The target is a RelE/ParE family toxin from a type II toxin-antitoxin system in Bacteroidota.

Target sequence: MLYQVVWDIKAKESLRAIYLYIKEASPSAAIMVRKEILNLTASLQKMPERFSTETYLKGSNKEFRSVSLWSYKIIYRIHEQKVRILDIIHTKRNTALIEKLDF

Starting nanobody, numbered sequentially along its chain: QVQLQESGGGLVQPGGSLRLSCTASESSFIIVEMGWYRQISGKERELVARIGFDPSKTDYSDSVKGRFTITRDNTKNTVYLQMNSLKRGDTAVYYCNALAISYPRRLSIWGQGTQVTVSS

Predicted complex (target, then binder):
Amino acid sequence: MLYQVVWDIKAKESLRAIYLYIKEASPSAAIMVRKEILNLTASLQKMPERFSTETYLKGSNKEFRSVSLWSYKIIYRIHEQKVRILDIIHTKRNTALIEKLDF
Amino acid sequence: QVQLQESGGGLVQPGGSLRLSCTASESSFIIVEMGWYRQISGKERELVARIGFDPSKTDYSDSVKGRFTITRDNTKNTVYLQMNSLKRGDTAVYYCNALAISYPRRLSIWGQGTQVTVSS
Repeated sequence: MLYQVVWDIKAKESLRAIYLYIKEASPSAAIMVRKEILNLTASLQKMPERFSTETYLKGSNKEFRSVSLWSYKIIYRIHEQKVRILDIIHTKRNTALIEKLDF
Repeated sequence: QVQLQESGGGLVQPGGSLRLSCTASESSFIIVEMGWYRQISGKERELVARIGFDPSKTDYSDSVKGRFTITRDNTKNTVYLQMNSLKRGDTAVYYCNALAISYPRRLSIWGQGTQVTVSS
């Protein structure tokens, strides 16, 4: 079963911020990091339930999941036949910031 | 945290060769640049060679150009410095340096230093 992977504006903005920050030091590293993030999120079209649920978001009617790449955590949700990429955050951020995510 | 493990220093005769290596231990940061600096006794630390994430992007000090070669293995986060045609003036403590990025953080990390002595 293949899911449609779609990106929320907040996730697009986060990816752009990551890309531009790394690019200041290394354009080639920035290109590689962006490509790996895009490859990982595209892979969610198959078996998107294979990654862990986000325990810090359990107060909602929606089940949220995450996958980590380097020091980044990609937050997503499965709904019907879509995978929505909601945000990309730093894995060592305060858990309160994660709990404040409102989708 | 990113830590650097250096090896390969020692005593060598003029005209000889040594190979330094340096491995970054932390995998959660992107290591966007690695390099070698040296401190000759009584002088300030100076660039020897550095290499970008793209291994074709290298920079050498004039004093080592043609004699030293820097290479990098991104799969191991390891940088190597091949030092050929060593001269007594190359005697120094050699320090590995890495620029590590995890948006929004940027770290410049230094190794402990390894002694290279060129003497007969």

Every structure and binding outcome here is a computed prediction rather than a measurement.

Would you keep the nanobody's S28Y/P104D variant or drop it? Keep it; predicted binding improves, making it the running best. In CDR1, Y28 retains the serine's backbone-to-backbone hydrogen bond with target S71. In CDR3, D104 only grazes target Y21, which the proline held through a backbone hydrogen bond. The pose shifts, bringing binder Y103 against target H90. That repositioning may help, but neither mutation can take the credit alone.

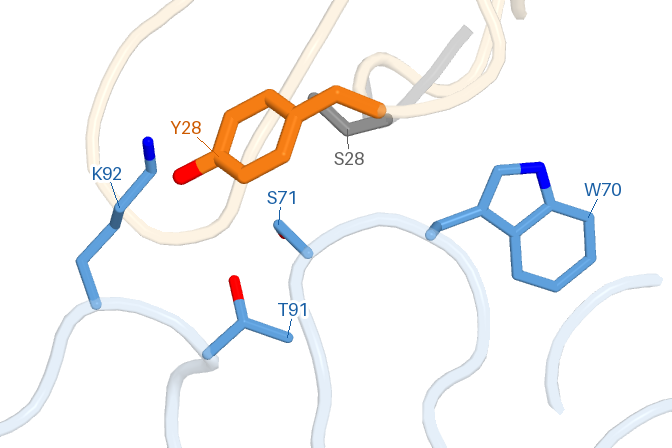
S28Y beside target W70, S71, T91 and K92, with the old side chain gray, the new one orange and target residues blue. These views use one predicted model apiece and draw its polar contacts as dashes; some don't hold up in repeat predictions, and the text doesn't count them.

What does S102T/Y103L do to affinity for the target? It lowers predicted affinity sharply, leaving no reliable binding pose. Binder S102 and Y103 had made backbone hydrogen bonds to target Y21 and S71 respectively, with Y103 also resting on target Y72 and H90. Leucine may be a poor substitute for that flat ring, though threonine's extra methyl could also interfere.

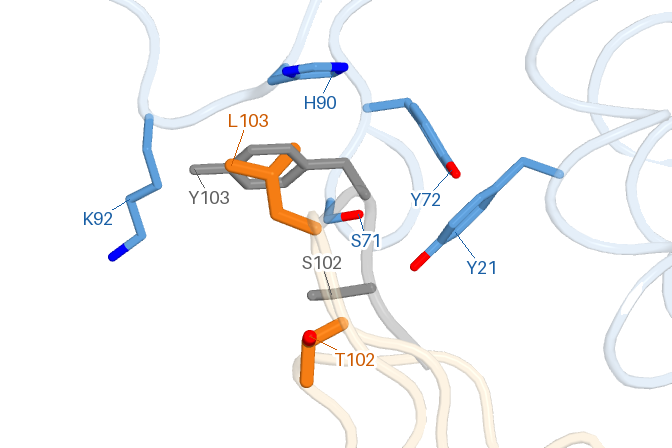
S102T/Y103L laid onto the earlier pose, near target Y21, S71, Y72 and H90.

Does binding survive F29L/S102Y intact? Yes, and it is predicted to improve, so both mutations carry forward. Binder Y102 trades the serine's backbone bond to target Y21 for packing against target S71 and H90. L29, like the phenylalanine before it, hardly reaches target W70. The pose shifts again, settling binder I30 against target Y72 and binder I101 against target Y21. Either mutation could be responsible.

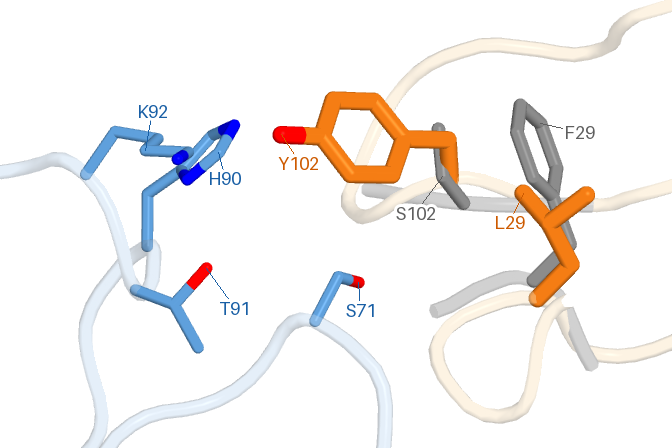
F29L/S102Y with target S71, H90, T91 and K92.

Does Y28S/Y102E make the complex less stable? No, modelled stability is about the same, and the running best stands. Binder residue 28 loses its packing on target W70 but keeps its backbone bond to target S71, while E102 only brushes target S71 and H90. Apparently neither ring is essential here.

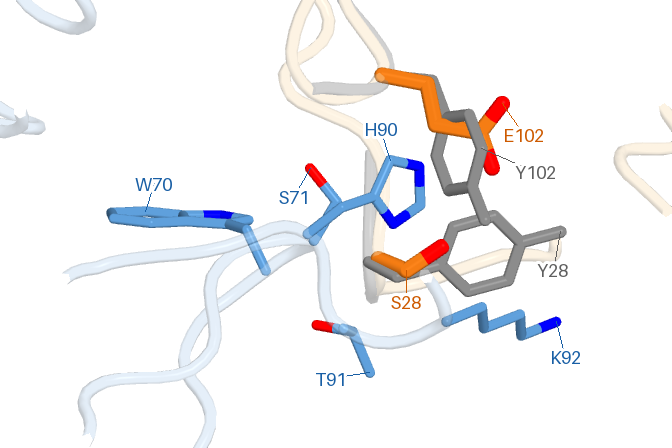
Y28S/Y102E near target W70, S71 and H90.

Would you keep F53L/I101M or drop it? Drop it; predicted binding suffers badly, and the nanobody cannot be placed with confidence. F53, in CDR2, had covered S28, A29 and M32 on a target helix, while binder I101 lay against target Y21 and I22. Both replacements remain hydrophobic, which suggests that shape matters at one or both sites.

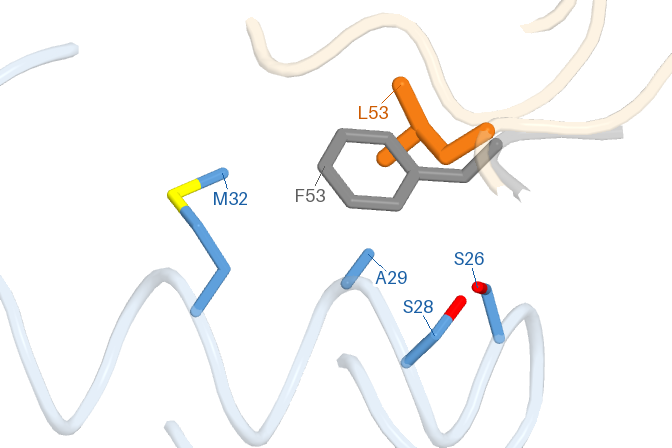
F53L overlaid on the earlier pose, beside target S26, S28, A29 and M32.

What happens to affinity with D54V/Y103W? It falls steeply in the prediction, and no convincing pose emerges. Binder D54 had scarcely met target S28, whereas Y103 fitted against target Y72, I89 and H90. Tryptophan may be too bulky for that spot, although replacing aspartate with valine could also disturb CDR2.

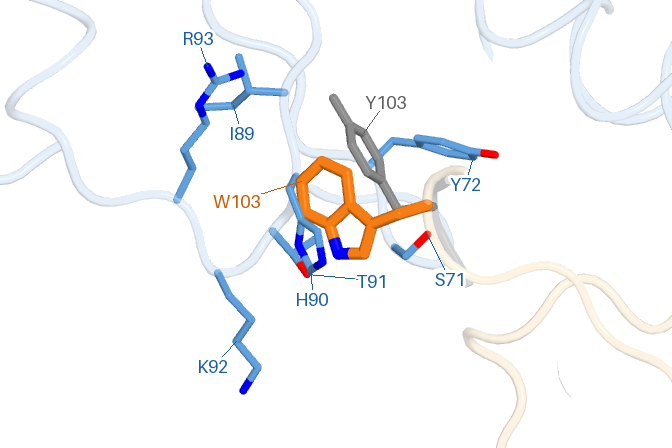
Y103W placed on the earlier pose, among target S71, Y72, I89 and H90.

Does binding come through D104Y intact? Yes, predicted binding strengthens, and this becomes the running best. Y104 keeps the backbone hydrogen bond that aspartate had by now formed with target Y21, and adds packing against A17, I18 and Y21 of that helix. This largely nonpolar patch probably suits a ring better than a charge. Next door, binder Y102 and Y103 gain hydrogen bonds to target H90.

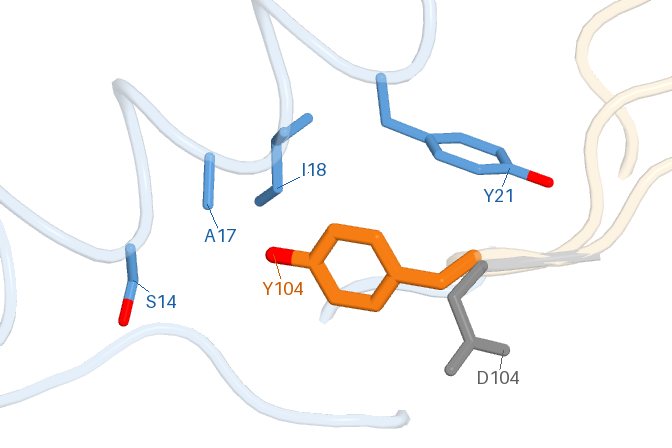
D104Y beside target S14, A17, I18 and Y21.

Does I101L make the association less stable? Yes, it is predicted to be far less stable, so isoleucine stays. Leucine actually touches more of the target, adding I22 and A25 to Y21. However, binder Y103 loses its backbone hydrogen bonds to target S71 and Y72, though it gains one to H90, and binder Y102 loses its bond to H90. Isoleucine's branch near the backbone may hold CDR3 in a better shape.

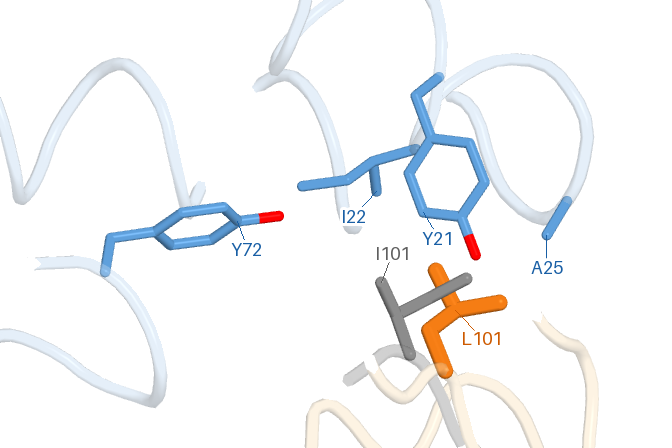
I101L with target Y21, I22, A25 and Y72.

Is Y104F/R105S one to keep or drop? Keep it; computed binding improves, giving a new running best. F104 covers target A17, I18 and Y21 as tyrosine did, so the hydroxyl looks dispensable. S105 preserves arginine's backbone bond to target Y21, and binder I101 regains target I22. Shedding a hydroxyl or a long charged side chain may help, but such similar contacts leave the cause open.

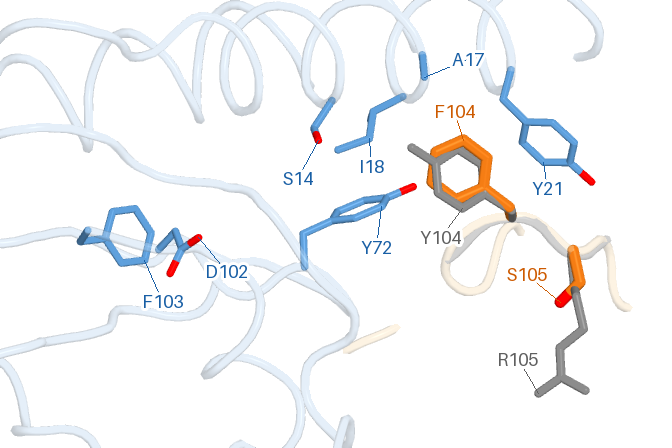
Y104F/R105S near target S14, A17, I18, Y21 and Y72.

What does F53L alone do to affinity? It greatly lowers predicted affinity. Leucine still reaches target A29 and M32 but loses target S28, and binder Y103 loses its hydrogen bond to the backbone of target H90. The broad phenylalanine ring seems to cover this helix in a way the smaller side chain cannot.

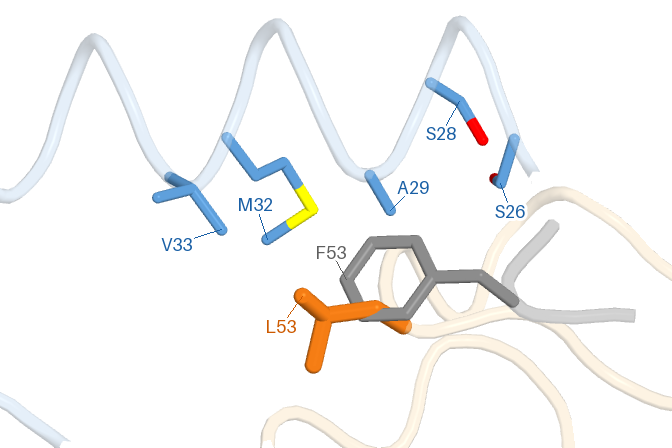
F53L beside target S28, A29, M32 and V33.

Does binding survive F53I/S105F intact? No, it weakens in the model. I53 keeps target A29 but gives up target S28 and M32, while F105 loses the serine's backbone bond to target Y21. This fits a preference for a ring at binder position 53, though the contacts don't explain why the setback is milder than with leucine.

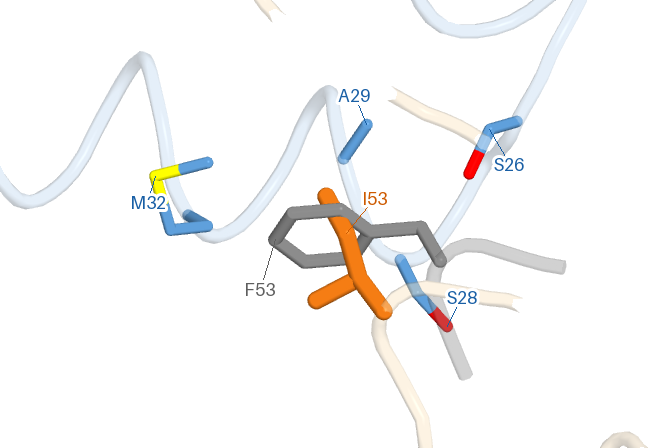
F53I beside target S26, S28, A29 and M32.

Does Y28S on its own destabilize the complex? No, predicted stability is essentially unchanged, and the running best keeps Y28. Both residues make the same backbone-to-backbone hydrogen bond with target S71. Such a bond uses no side-chain atoms, which probably explains the tolerance.

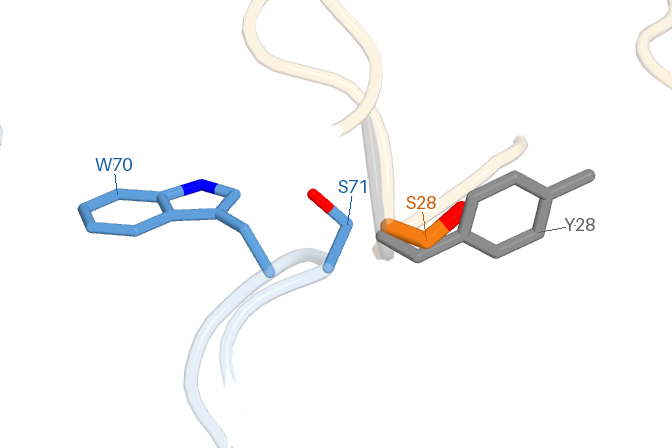
Y28S next to target W70 and S71.

Would you keep or drop Y103I/F104L? Drop it; expected binding is far worse, with no trustworthy pose. Binder Y103 had packed against target Y72, I89 and H90, and F104 against the target helix bearing Y21. Smaller aliphatic side chains probably cannot fill in for these rings, and isoleucine has no hydroxyl to offer the backbone of H90. Each mutation's share is unknown.

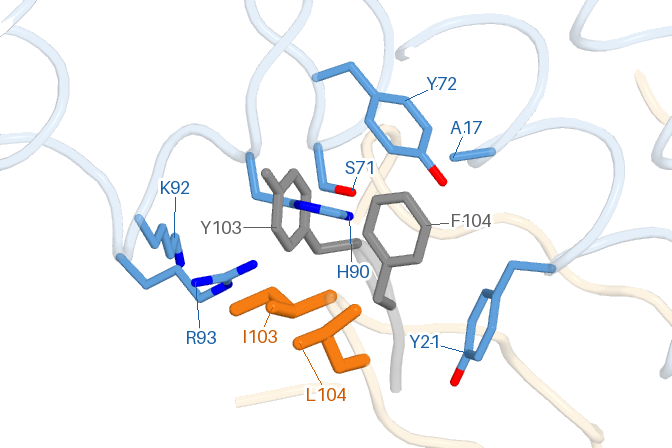
Y103I/F104L among target A17, Y21, S71, Y72 and H90.

How does F53L/R106Y affect affinity? Predicted affinity plunges, and the binding pose becomes uncertain. Binder R106 had leaned on target Y21 and formed a salt bridge with target E24, which neutral tyrosine cannot reproduce. But F53L, which takes the ring off the target's S28–M32 stretch, is already very damaging alone, so the salt bridge's value remains unclear.

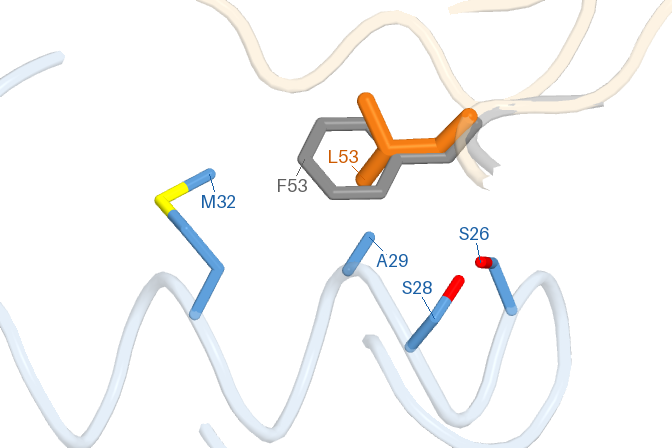
F53L superimposed on the earlier pose, with target S26, S28, A29 and M32.

Does binding stay intact with I30L/Y102N? No, it is predicted to weaken. L30 keeps target V33 and W70 but swaps target Y72 for I22. N102 still hydrogen bonds to target H90, yet loses the ring's packing there and on target S71. Binder Y103 also loses its bond to the H90 backbone. Since glutamate was tolerated at 102 earlier, the missing ring may not be the whole explanation.

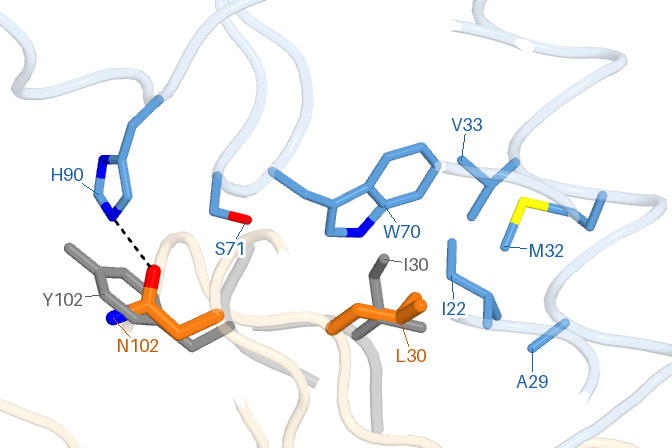
I30L/Y102N with target I22, V33, W70, S71 and H90.

Does V32N/S105I make the association less stable? Yes, far less stable by prediction, and no dependable pose is found. Binder V32 had nestled against target S26, and S105 had a backbone bond to target Y21. A polar asparagine might spoil the first contact, or a branched isoleucine might distort the second.

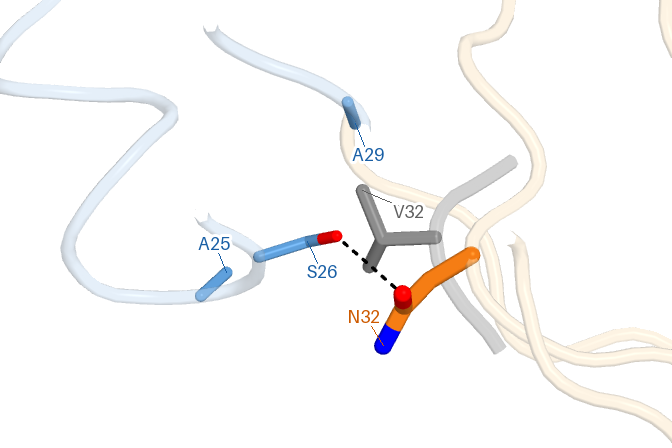
V32N set onto the earlier pose, near target A25, S26 and A29.

The best design overall comes from the Y104F/R105S trial. It carries S28Y/F29L/S102Y/P104F/R105S, has a confidently modelled interface, and is predicted to bind far better than the starting nanobody.

Final sequence: QVQLQESGGGLVQPGGSLRLSCTASESYLIIVEMGWYRQISGKERELVARIGFDPSKTDYSDSVKGRFTITRDNTKNTVYLQMNSLKRGDTAVYYCNALAIYYFSRLSIWGQGTQVTVSS

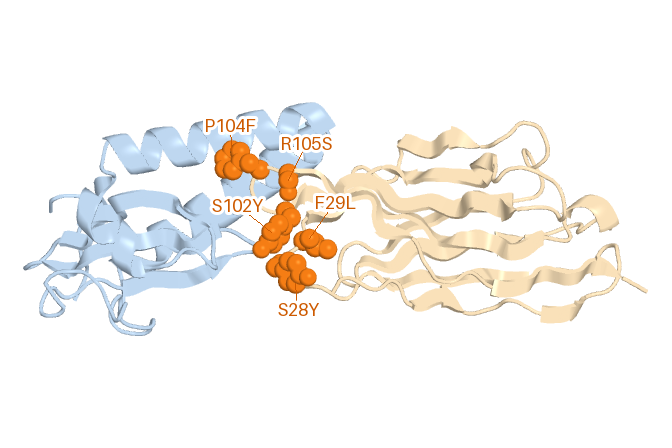
The final complex, with the target pale blue, the binder pale orange and side chains that differ from the start as orange spheres.

So what does this target want? The predictions favor aromatic rings at three binder positions: phenylalanine at 53 against target S28, A29 and M32; phenylalanine or tyrosine at 104 against target A17, I18 and Y21; and tyrosine at 103 against target Y72, I89 and H90. Single mutations support rings at 53 and 104, while the case for Y103 rests on paired ones. The predictions also strongly favor isoleucine over leucine at 101, beside target Y21 and I22.

Around that core, the favored binder has hydrophobic I30 and V32, Y102 on target H90, a small S105, and R106 paired with target E24, though none of these was tested alone. Binder position 28 works through its backbone and accepts serine or tyrosine.

The predictions argue against aliphatic replacements for the core rings, aspartate at 104, and changes that loosen CDR3's hydrogen bonds to target S71, Y72 and H90. Even a conservative hydrophobic swap that adds packing can cost a great deal of predicted affinity.